The target is prephenate dehydratase from Alphaproteobacteria.

Target sequence: MSLNESSLKDIKIVRSHEMALSQCRNSILDLGLDPVVSADTAGSAREVSELKDVSIAAIASPLAAEIYNLKILRKDMEDAGHNTTRFLILSKNKIIPENKGEKFITTLIFKVKNVPSALYKAMGGFATNGVNMLKLESYQVDGSFQSTQFYTDLEGHLESEAIKNAIDELKYYSEEIKILGVYPSTRD

Starting binder sequence: GPLSPAERAKLARMERELWQLEEQMLYDILEVMRNNGDGSISGKQLRAIHEFYQRKIMEVYESYANQ

The predicted pose of the binder on its target:
């Protein structure tokens, strides 16, 4: 905390594949983290999900966060010029920074109820509260539209009025909501 | 009272149309996001799509109310 990055409270080590660490070198250095090479990015996320040491995080993909039930502490770790791969800092610990002086992203997964109009109504909360969606991906769990999970990045802090109201509406029309993380927008 | 077989069939057709509209709405949202330079969709763009599908959904309900 005294090192000016509340979203990374107590994180000291990041584990990943050598290539991923190399592509994130400047970001890792700027954040004062110690890189530790591991066999691959998905394996690093699995190892972190199994470790007791909360000071160790992984650099891996958004999919790894879902698979291993990890929280997102930072996005866009890749250095400038690497446009095909996106790296996150993932941890077992959910860290919600204070809503002060910064632009934030809230990332969540949701699955709408299996009734007609539920998706329309779920999206209505984002529309009526004026929430910008920075990313929306859908994953069909069993090949059915009614079984679709959604991954979304919302512009704003979880505790802001717009996001809070939108998520409250989303909860009414969703079978499941999981907040994956609240973290500063990219440093610049 | 309980619905006749004909009434149940009509309800099922209406529900399929509503599911189809929601799928179309999702594809329209994703298309806007792909066409925006940063991959995002603003609240204003989302509201415009949402209002368009509100009208389409109401048209479905009205169509089946008149049968």
């Amino acid at each position: 905390m005294s090192l000016n990055e509340s979203s990374l409270k107590d994180i000291k080590i990041v584990r990943s594949h050598e290539m991923a660490l190399s592509q994130c070198r400047n970001s890792i250095l700027d954040l004062g983290l110690d890189p530790v090479v591991s066999a691959d990015t998905a394996g690093s996320a699995r190892e972190v999900s199994e470790l007791k040491d909360v000071s160790i995080a992984a650099i891996a993909s958004p999919l790894a966060a879902e698979i291993y039930n990890l929280k997102i502490l930072r996005k866009d770790m890749e250095d400038a010029g690497h446009n095909t791969t996106r790296f996150l800092i993932l941890s077992k610990n959910k860290i919600i920074p204070e809503n002060k002086g910064e632009k934030f992203i809230t990332t969540l997964i949701f699955k709408v109820k299996n009734v007609p109009s539920a998706l329309y109504k779920a999206m209505g909360g984002f529309a009526t509260n004026g929430v910008n969606m920075l990313k929306l991906e859908s994953y069909q769990v069993d090949g059915s539209f009614q079984s679709t999970q959604f991954y979304t990045d919302l512009e704003g802090h979880l505790e802001s009025e717009a996001i809070k109201n939108a998520i409250d509406e989303l909860k009414y029309y969703s079978e499941e909501i999981k907040i994956l993380g609240v973290y500063p927008s990219t440093r610049d | 009272g309980p619905l006749s077989p004909a009434e149940r069939a009509k309800l099922a057709r209406m529900e399929r149309e509503l599911w189809q509209l929601e799928e179309q709405m999702l594809y329209d949202i994703l298309e806007v996001m792909r066409n925006n330079g940063d991959g995002s969709i603003s609240g204003k763009q989302l509201r415009a799509i949402h209002e368009f599908y509100q009208r389409k959904i109401m048209e479905v309900y009205e169509s089946y109310a008149n049968q």

All structures and effects on binding described here are computed predictions, not measurements.

## Variant 1: positions 19 and 41

Binder Trp19, in the first helix, lies against target Asn114, Val115, Pro116, Phe145 and Gln146. Ile41, in the binder's loop, touches target Met133, and their backbones share a hydrogen bond. What follows from changing Trp19 to Ser and Ile41 to Thr?

Result: The variant is predicted to bind far worse and cannot be placed reliably on the target. Lost nonpolar surface at either site could be responsible.

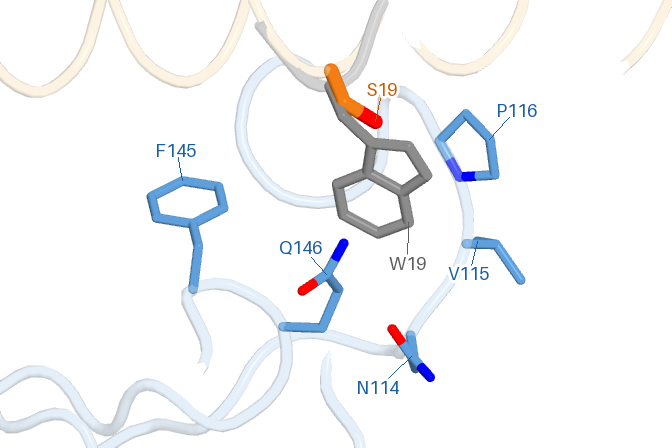
Trp19 to Ser, overlaid on the earlier pose, with the old side chain gray, the new one orange and target residues, including Pro116 and Phe145, blue. Only one of the repeated predictions is pictured each time, with dashes for its possible hydrogen bonds; the discussion ignores those that don't recur across predictions.

## Variant 2: positions 23 and 41

Binder Glu23, in the first helix, only grazes target Phe145, while Ile41 rests on target Met133. How does the starting design respond to Glu23 to Lys with Ile41 to Lys?

Result: It ranks far worse, again without a dependable pose. Both variants so far remove Ile41, which suggests that it matters, though neither isolates it.

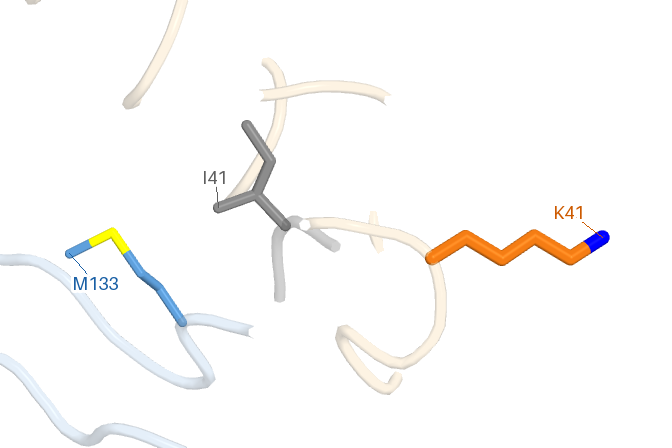
Ile41 to Lys beside target Met133, overlaid on the earlier pose.

## Variant 3: positions 23 and 53

Tyr53, in the binder's second helix, leans on target Tyr120, and binder Glu23 brushes target Phe145. What do Glu23 to Asn and Tyr53 to Arg do?

Result: The pair is predicted to impair binding. Neither new residue keeps a steady hold on the target, and binder Glu22, Leu26 and Arg47 also lose contacts. Removing an aromatic neighbor of target Tyr120 may contribute.

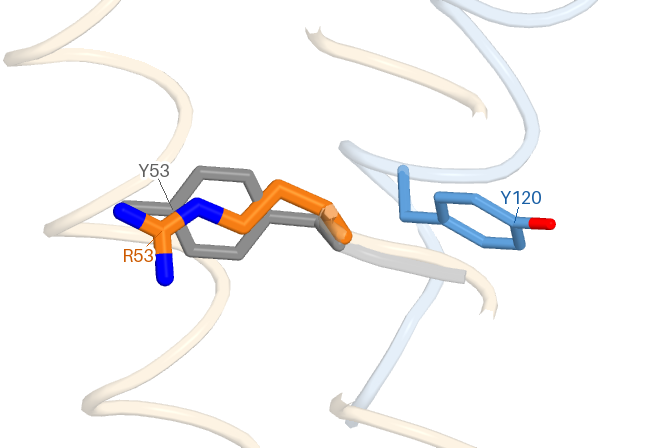
Tyr53 to Arg, shown with target Tyr120.

## Variant 4: positions 33 and 54

Binder Met33, in the first helix, covers target Met133, Lys135 and Leu136. Binder Gln54, in the second, meets target Tyr120. How do Met33 to Gln and Gln54 to Glu fare?

Result: They are expected to reduce affinity. Glu54 still meets Tyr120. Gln33 trades the methionine's packing for a hydrogen bond to the backbone of target Leu136, and binder Leu30 loses touch with that leucine. The bond may not repay the lost nonpolar contact.

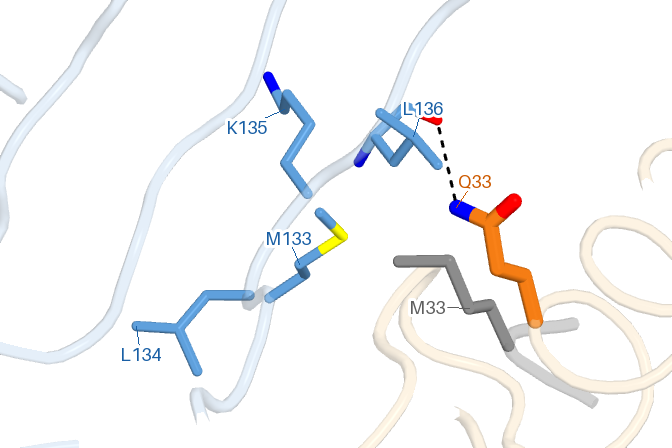
Met33 to Gln beside target Met133 through Leu136.

## Variant 5: positions 19 and 47

Binder Trp19 spans the target loops bearing Pro116 and Phe145. Binder Arg47, in the second helix, touches target Ala127 and hydrogen-bonds to the backbone there and at Thr128. What happens with Trp19 to Phe and Arg47 to Leu?

Result: The combination is predicted to improve binding and becomes the best design so far. Phe19 keeps target Val115 and Pro116, and Leu47 keeps Ala127. Binder His50 shifts its hydrogen bond from the backbone of target Tyr120 to its side chain. Both substituted positions lose contacts, so the gain has no obvious explanation and cannot be assigned to either.

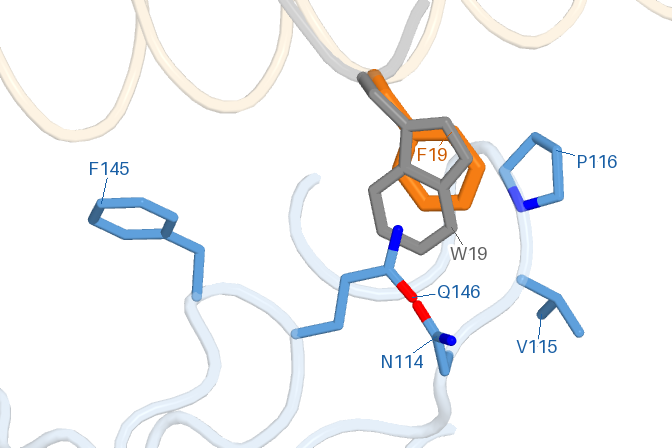
Trp19 to Phe among target Asn114, Val115, Pro116, Phe145 and Gln146.

## Variant 6: position 22

Glu22, in the binder's first helix, hydrogen-bonds to the target backbone from Ser117 through Tyr120. What is the effect of Glu22 to Phe?

Result: This substitution is predicted to diminish binding sharply. Phe22 touches target Pro116, Ser117 and Tyr120, but the hydrogen bonds are gone. A target helix begins here, and its exposed backbone NH groups probably need an acceptor, which phenylalanine lacks.

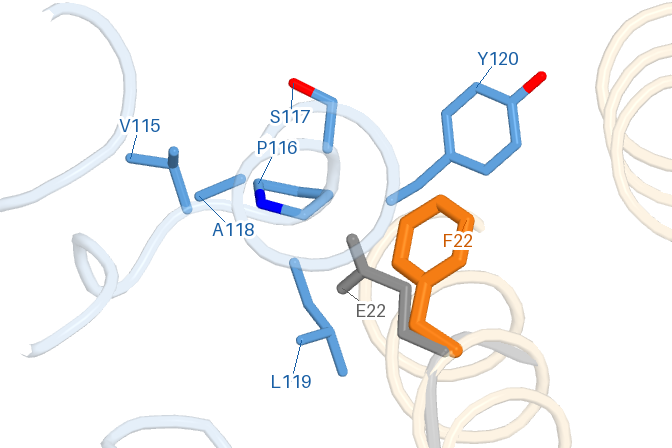
Glu22 to Phe beside target Val115 through Tyr120.

## Variant 7: positions 19 and 40

Binder Phe19 sits against target Val115 and Pro116, and Ser40, in the binder's loop, against target Leu134. Where do Phe19 to Thr and Ser40 to Arg lead?

Result: The variant ranks worse than the best design so far. Arg40 retains the Leu134 contact, but Thr19 merely skims target Phe145, and binder Leu18 parts from target Pro116. Threonine may be too small to replace the ring.

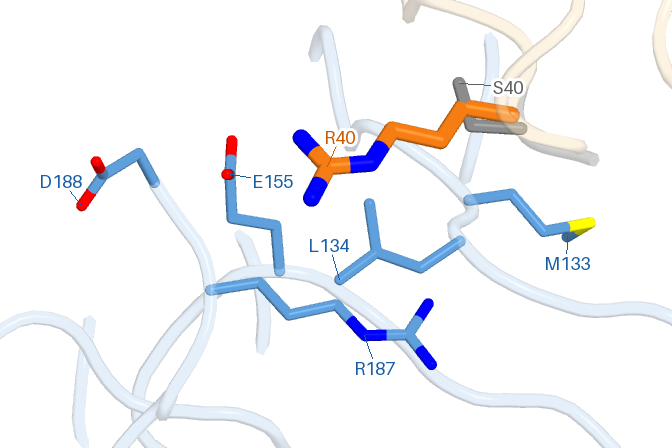
Ser40 to Arg with target Met133, Leu134, Glu155, Arg187 and Asp188.

## Variant 8: positions 46 and 57

In the binder's second helix, Leu46 nestles against target Phe126, Ala127 and Met133, and Ile57 contacts target Tyr120. What comes of Leu46 to Arg with Ile57 to Val?

Result: The design is predicted to bind far worse, and no trustworthy pose emerges. A charge in a nonpolar patch seems a likelier cause than the trimming of Ile57, but the two are not tested apart.

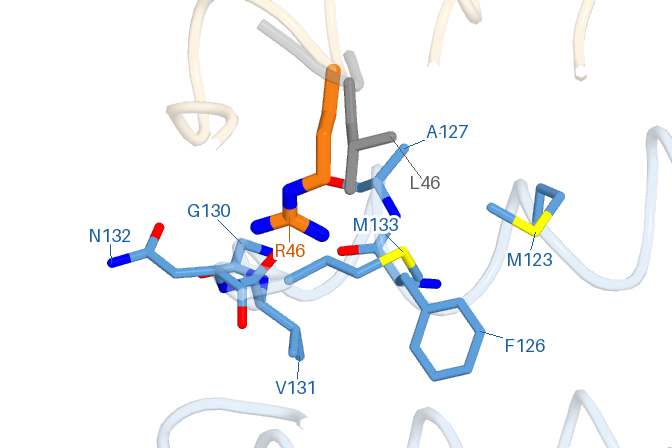
Leu46 to Arg, overlaid on the earlier pose, near target Met123, Phe126, Ala127 and Met133.

## Variant 9: position 22

Binder Glu22 offers its carboxylate to the backbone of target Ser117 through Tyr120. What does Glu22 to Asp, a side chain one carbon shorter, change?

Result: It is expected to enhance affinity, and Asp22 joins Phe19 and Leu47 in the best design so far. It keeps the hydrogen bonds to target Ala118, Leu119 and Tyr120 and now touches target Phe145, while binder Phe19 gains target Asn114. The shorter acid may cap the helix with less flexibility and a closer fit.

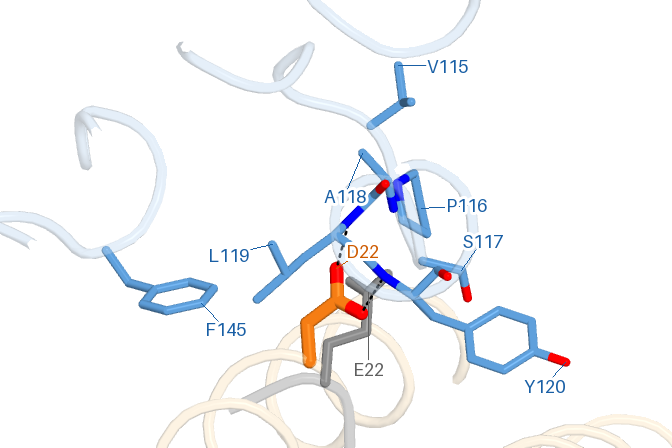
Glu22 to Asp with target Val115 through Tyr120 and Phe145.

## Variant 10: positions 19 and 46

Binder Phe19 now contacts target Asn114, Val115, Pro116 and Gln146, and binder Leu46 contacts target Ala127. What should we expect from Phe19 to Ser and Leu46 to Lys?

Result: They are predicted to impair binding severely, leaving the binder's placement uncertain. Losing the ring and putting a charge near nonpolar residues could each contribute, as in variants 1 and 8.

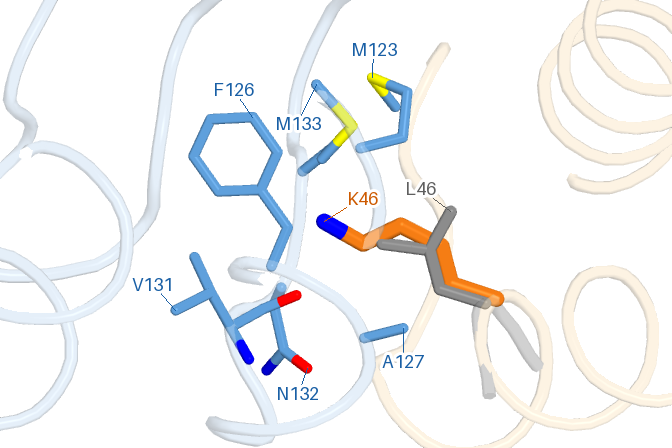
Leu46 to Lys, overlaid on the earlier pose, near target Met123, Phe126, Ala127 and Met133.

## Variant 11: position 46

Binder Leu46 rests on Ala127 in the target helix. How does Leu46 to Ile, which moves the side chain's branch point, compare?

Result: It ranks about the same, so Leu46 stays. Ile46 reaches target Met123 and Met133 as well as Ala127, and binder His50 returns its hydrogen bond to the backbone of target Tyr120. The patch seems to accept either nonpolar shape, and added contacts need not bring a predicted gain.

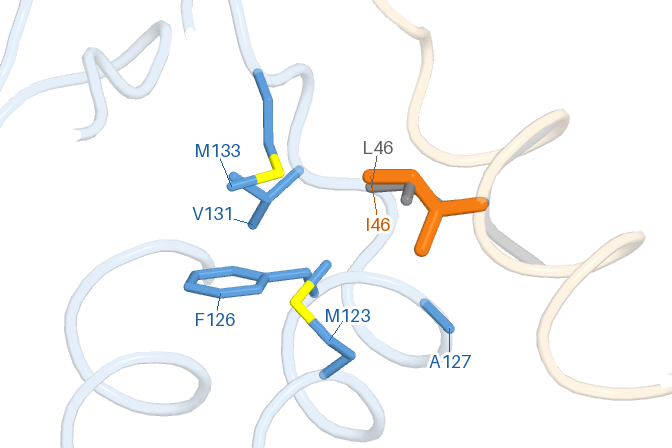
Leu46 to Ile among target Met123, Phe126, Ala127, Val131 and Met133.

## Variant 12: positions 23 and 41

Binder Glu23 now lies against target Phe145, and binder Ile41 holds target Met133 through packing and a backbone hydrogen bond. What about Glu23 to Arg with Ile41 to Glu?

Result: This variant is predicted to bind worse. Arg23 stays on Phe145, but Glu41 lets go of Met133 and scarcely reaches target Asn132. Binder Met33 and Ser40 also change partners. The loop probably sits better with a nonpolar residue at 41.

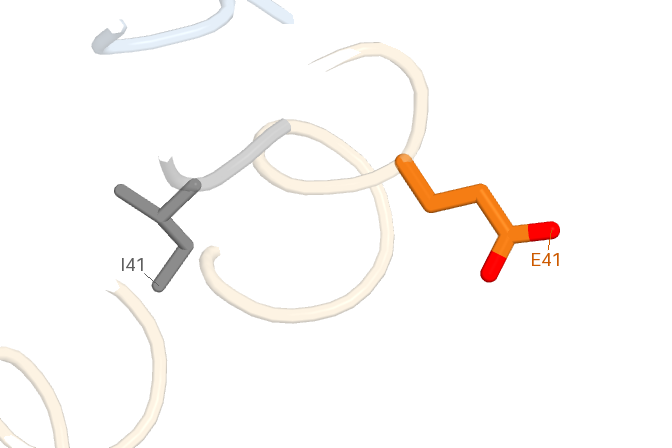
Ile41 to Glu, with the old binder laid onto the new pose and no target residue close enough to draw.

## Variant 13: positions 22 and 47

Binder Asp22 bonds to the backbone of target Ala118 through Tyr120, and binder Leu47 touches target Ala127. How do Asp22 to Glu and Leu47 to Met affect the design?

Result: Together they are predicted to diminish binding. Glu22 regains its bond to target Ser117 but loses target Phe145, while Met47 adds target Thr128. Since variant 9 isolates a preference for Asp, the longer acid likely explains at least part of the decline.

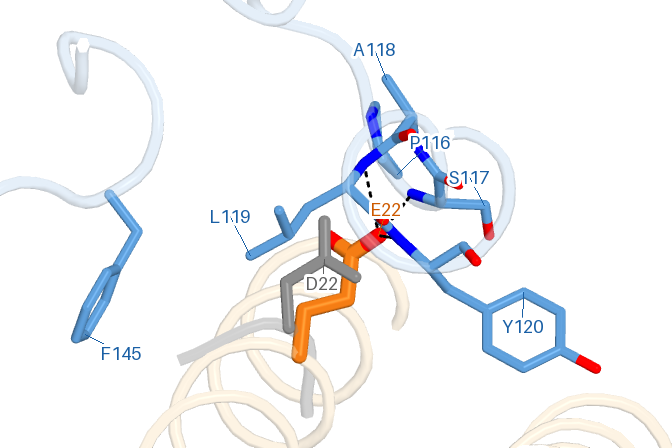
Asp22 to Glu with target Pro116 through Tyr120 and Phe145.

## Variant 14: positions 26 and 53

Leu26, in the binder's first helix, presses on target Phe145 and Phe150, and binder Tyr53 on target Tyr120. What do Leu26 to Glu and Tyr53 to Asn bring?

Result: The pair is expected to reduce affinity. Glu26 hydrogen-bonds to target Ser138 and keeps Phe150 but loses Phe145, while Asn53 still touches Tyr120. Burying a charge beside aromatic rings may cost more than the bond returns, and the missing tyrosine ring may also matter.

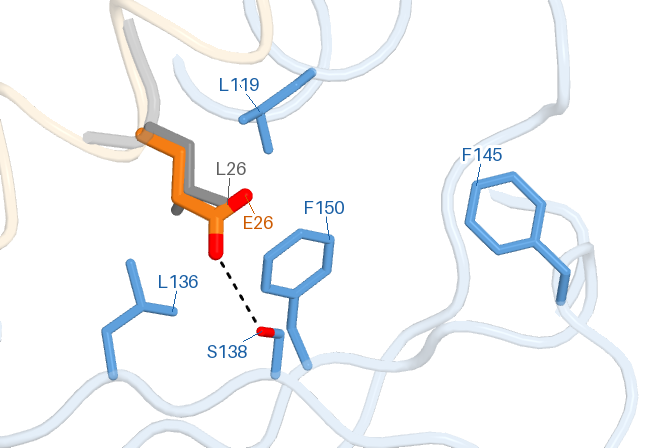
Leu26 to Glu among target Leu119, Leu136, Ser138, Phe145 and Phe150.

## Variant 15: position 33

Binder Met33 lies along a target strand at Lys135 and Leu136. What happens on changing Met33 to Trp?

Result: The design ranks far worse. Trp33 keeps Lys135 but loses Leu136, although binder Leu26 and Leu46 gain contacts elsewhere. The bulky, rigid ring probably cannot follow the strand as the flexible, nonpolar methionine does.

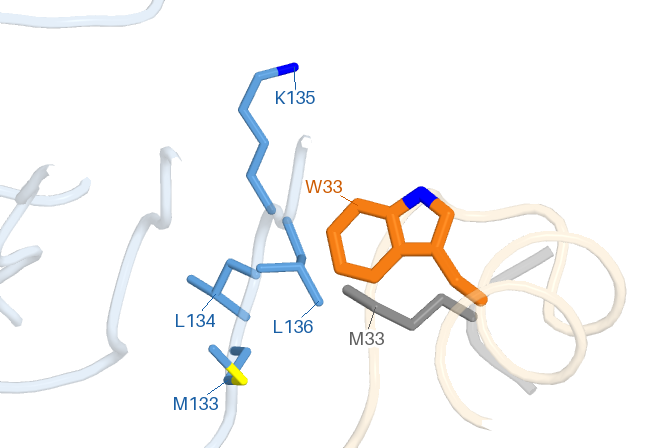
Met33 to Trp beside target Met133 through Leu136.

## Variant 16: positions 25 and 38

Binder Met25, in the first helix, contacts target Leu119 and Tyr120, while Asp38, in the binder's loop, just brushes target Arg187. How do Met25 to Ile and Asp38 to Trp compare?

Result: Predicted binding is essentially unchanged, and neither substitution is kept. Ile25 retains only Tyr120, binder Ile29 picks up target Met123, and Trp38 still hardly meets Arg187. The packing changes may cancel, with position 38 too peripheral to matter much.

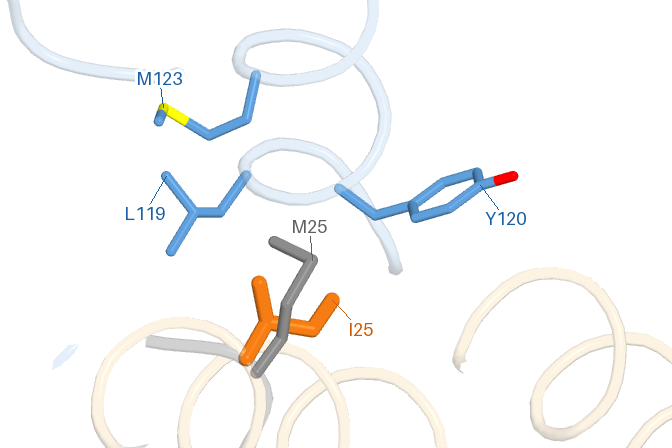
Met25 to Ile near target Leu119, Tyr120 and Met123.

## What this target wants

The best design overall is variant 9, which carries Trp19 to Phe, Glu22 to Asp and Arg47 to Leu. It ranks far better than the start, and its interface is modelled with confidence.

Final binder sequence: GPLSPAERAKLARMERELFQLDEQMLYDILEVMRNNGDGSISGKQLLAIHEFYQRKIMEVYESYANQ

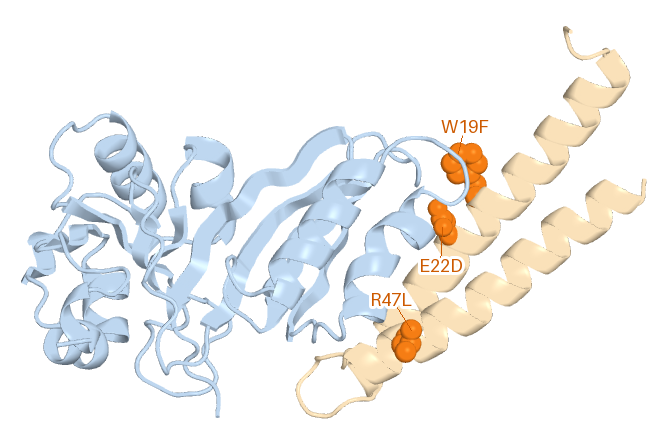
The whole final complex, with the target pale blue, the binder pale orange and side chains that differ from the start as orange spheres.

Most clearly, the predictions favor a short acid at binder position 22, facing the start of the target helix at Ala118 through Tyr120. Asp ranks above Glu, and Phe far below. They also favor Met over bulky Trp at binder position 33, against the target strand at Leu136.

Evidence from paired substitutions is less certain. It favors an aromatic residue at binder position 19 over target Pro116, Leu at 26 against target Phe145 and Phe150, Ile at 41 on target Met133, and Tyr at 53 beside target Tyr120, which binder Met25, His50, Gln54 and Ile57 also surround. Near target Ala127, binder position 46 takes Leu or Ile about equally, and Leu at 47 is favored in company with Phe19.

On the binder, the predictions argue against small polar residues at 19, charges at 26 or 46, and polar replacements at 33, 41 or 53, even where a new hydrogen bond forms.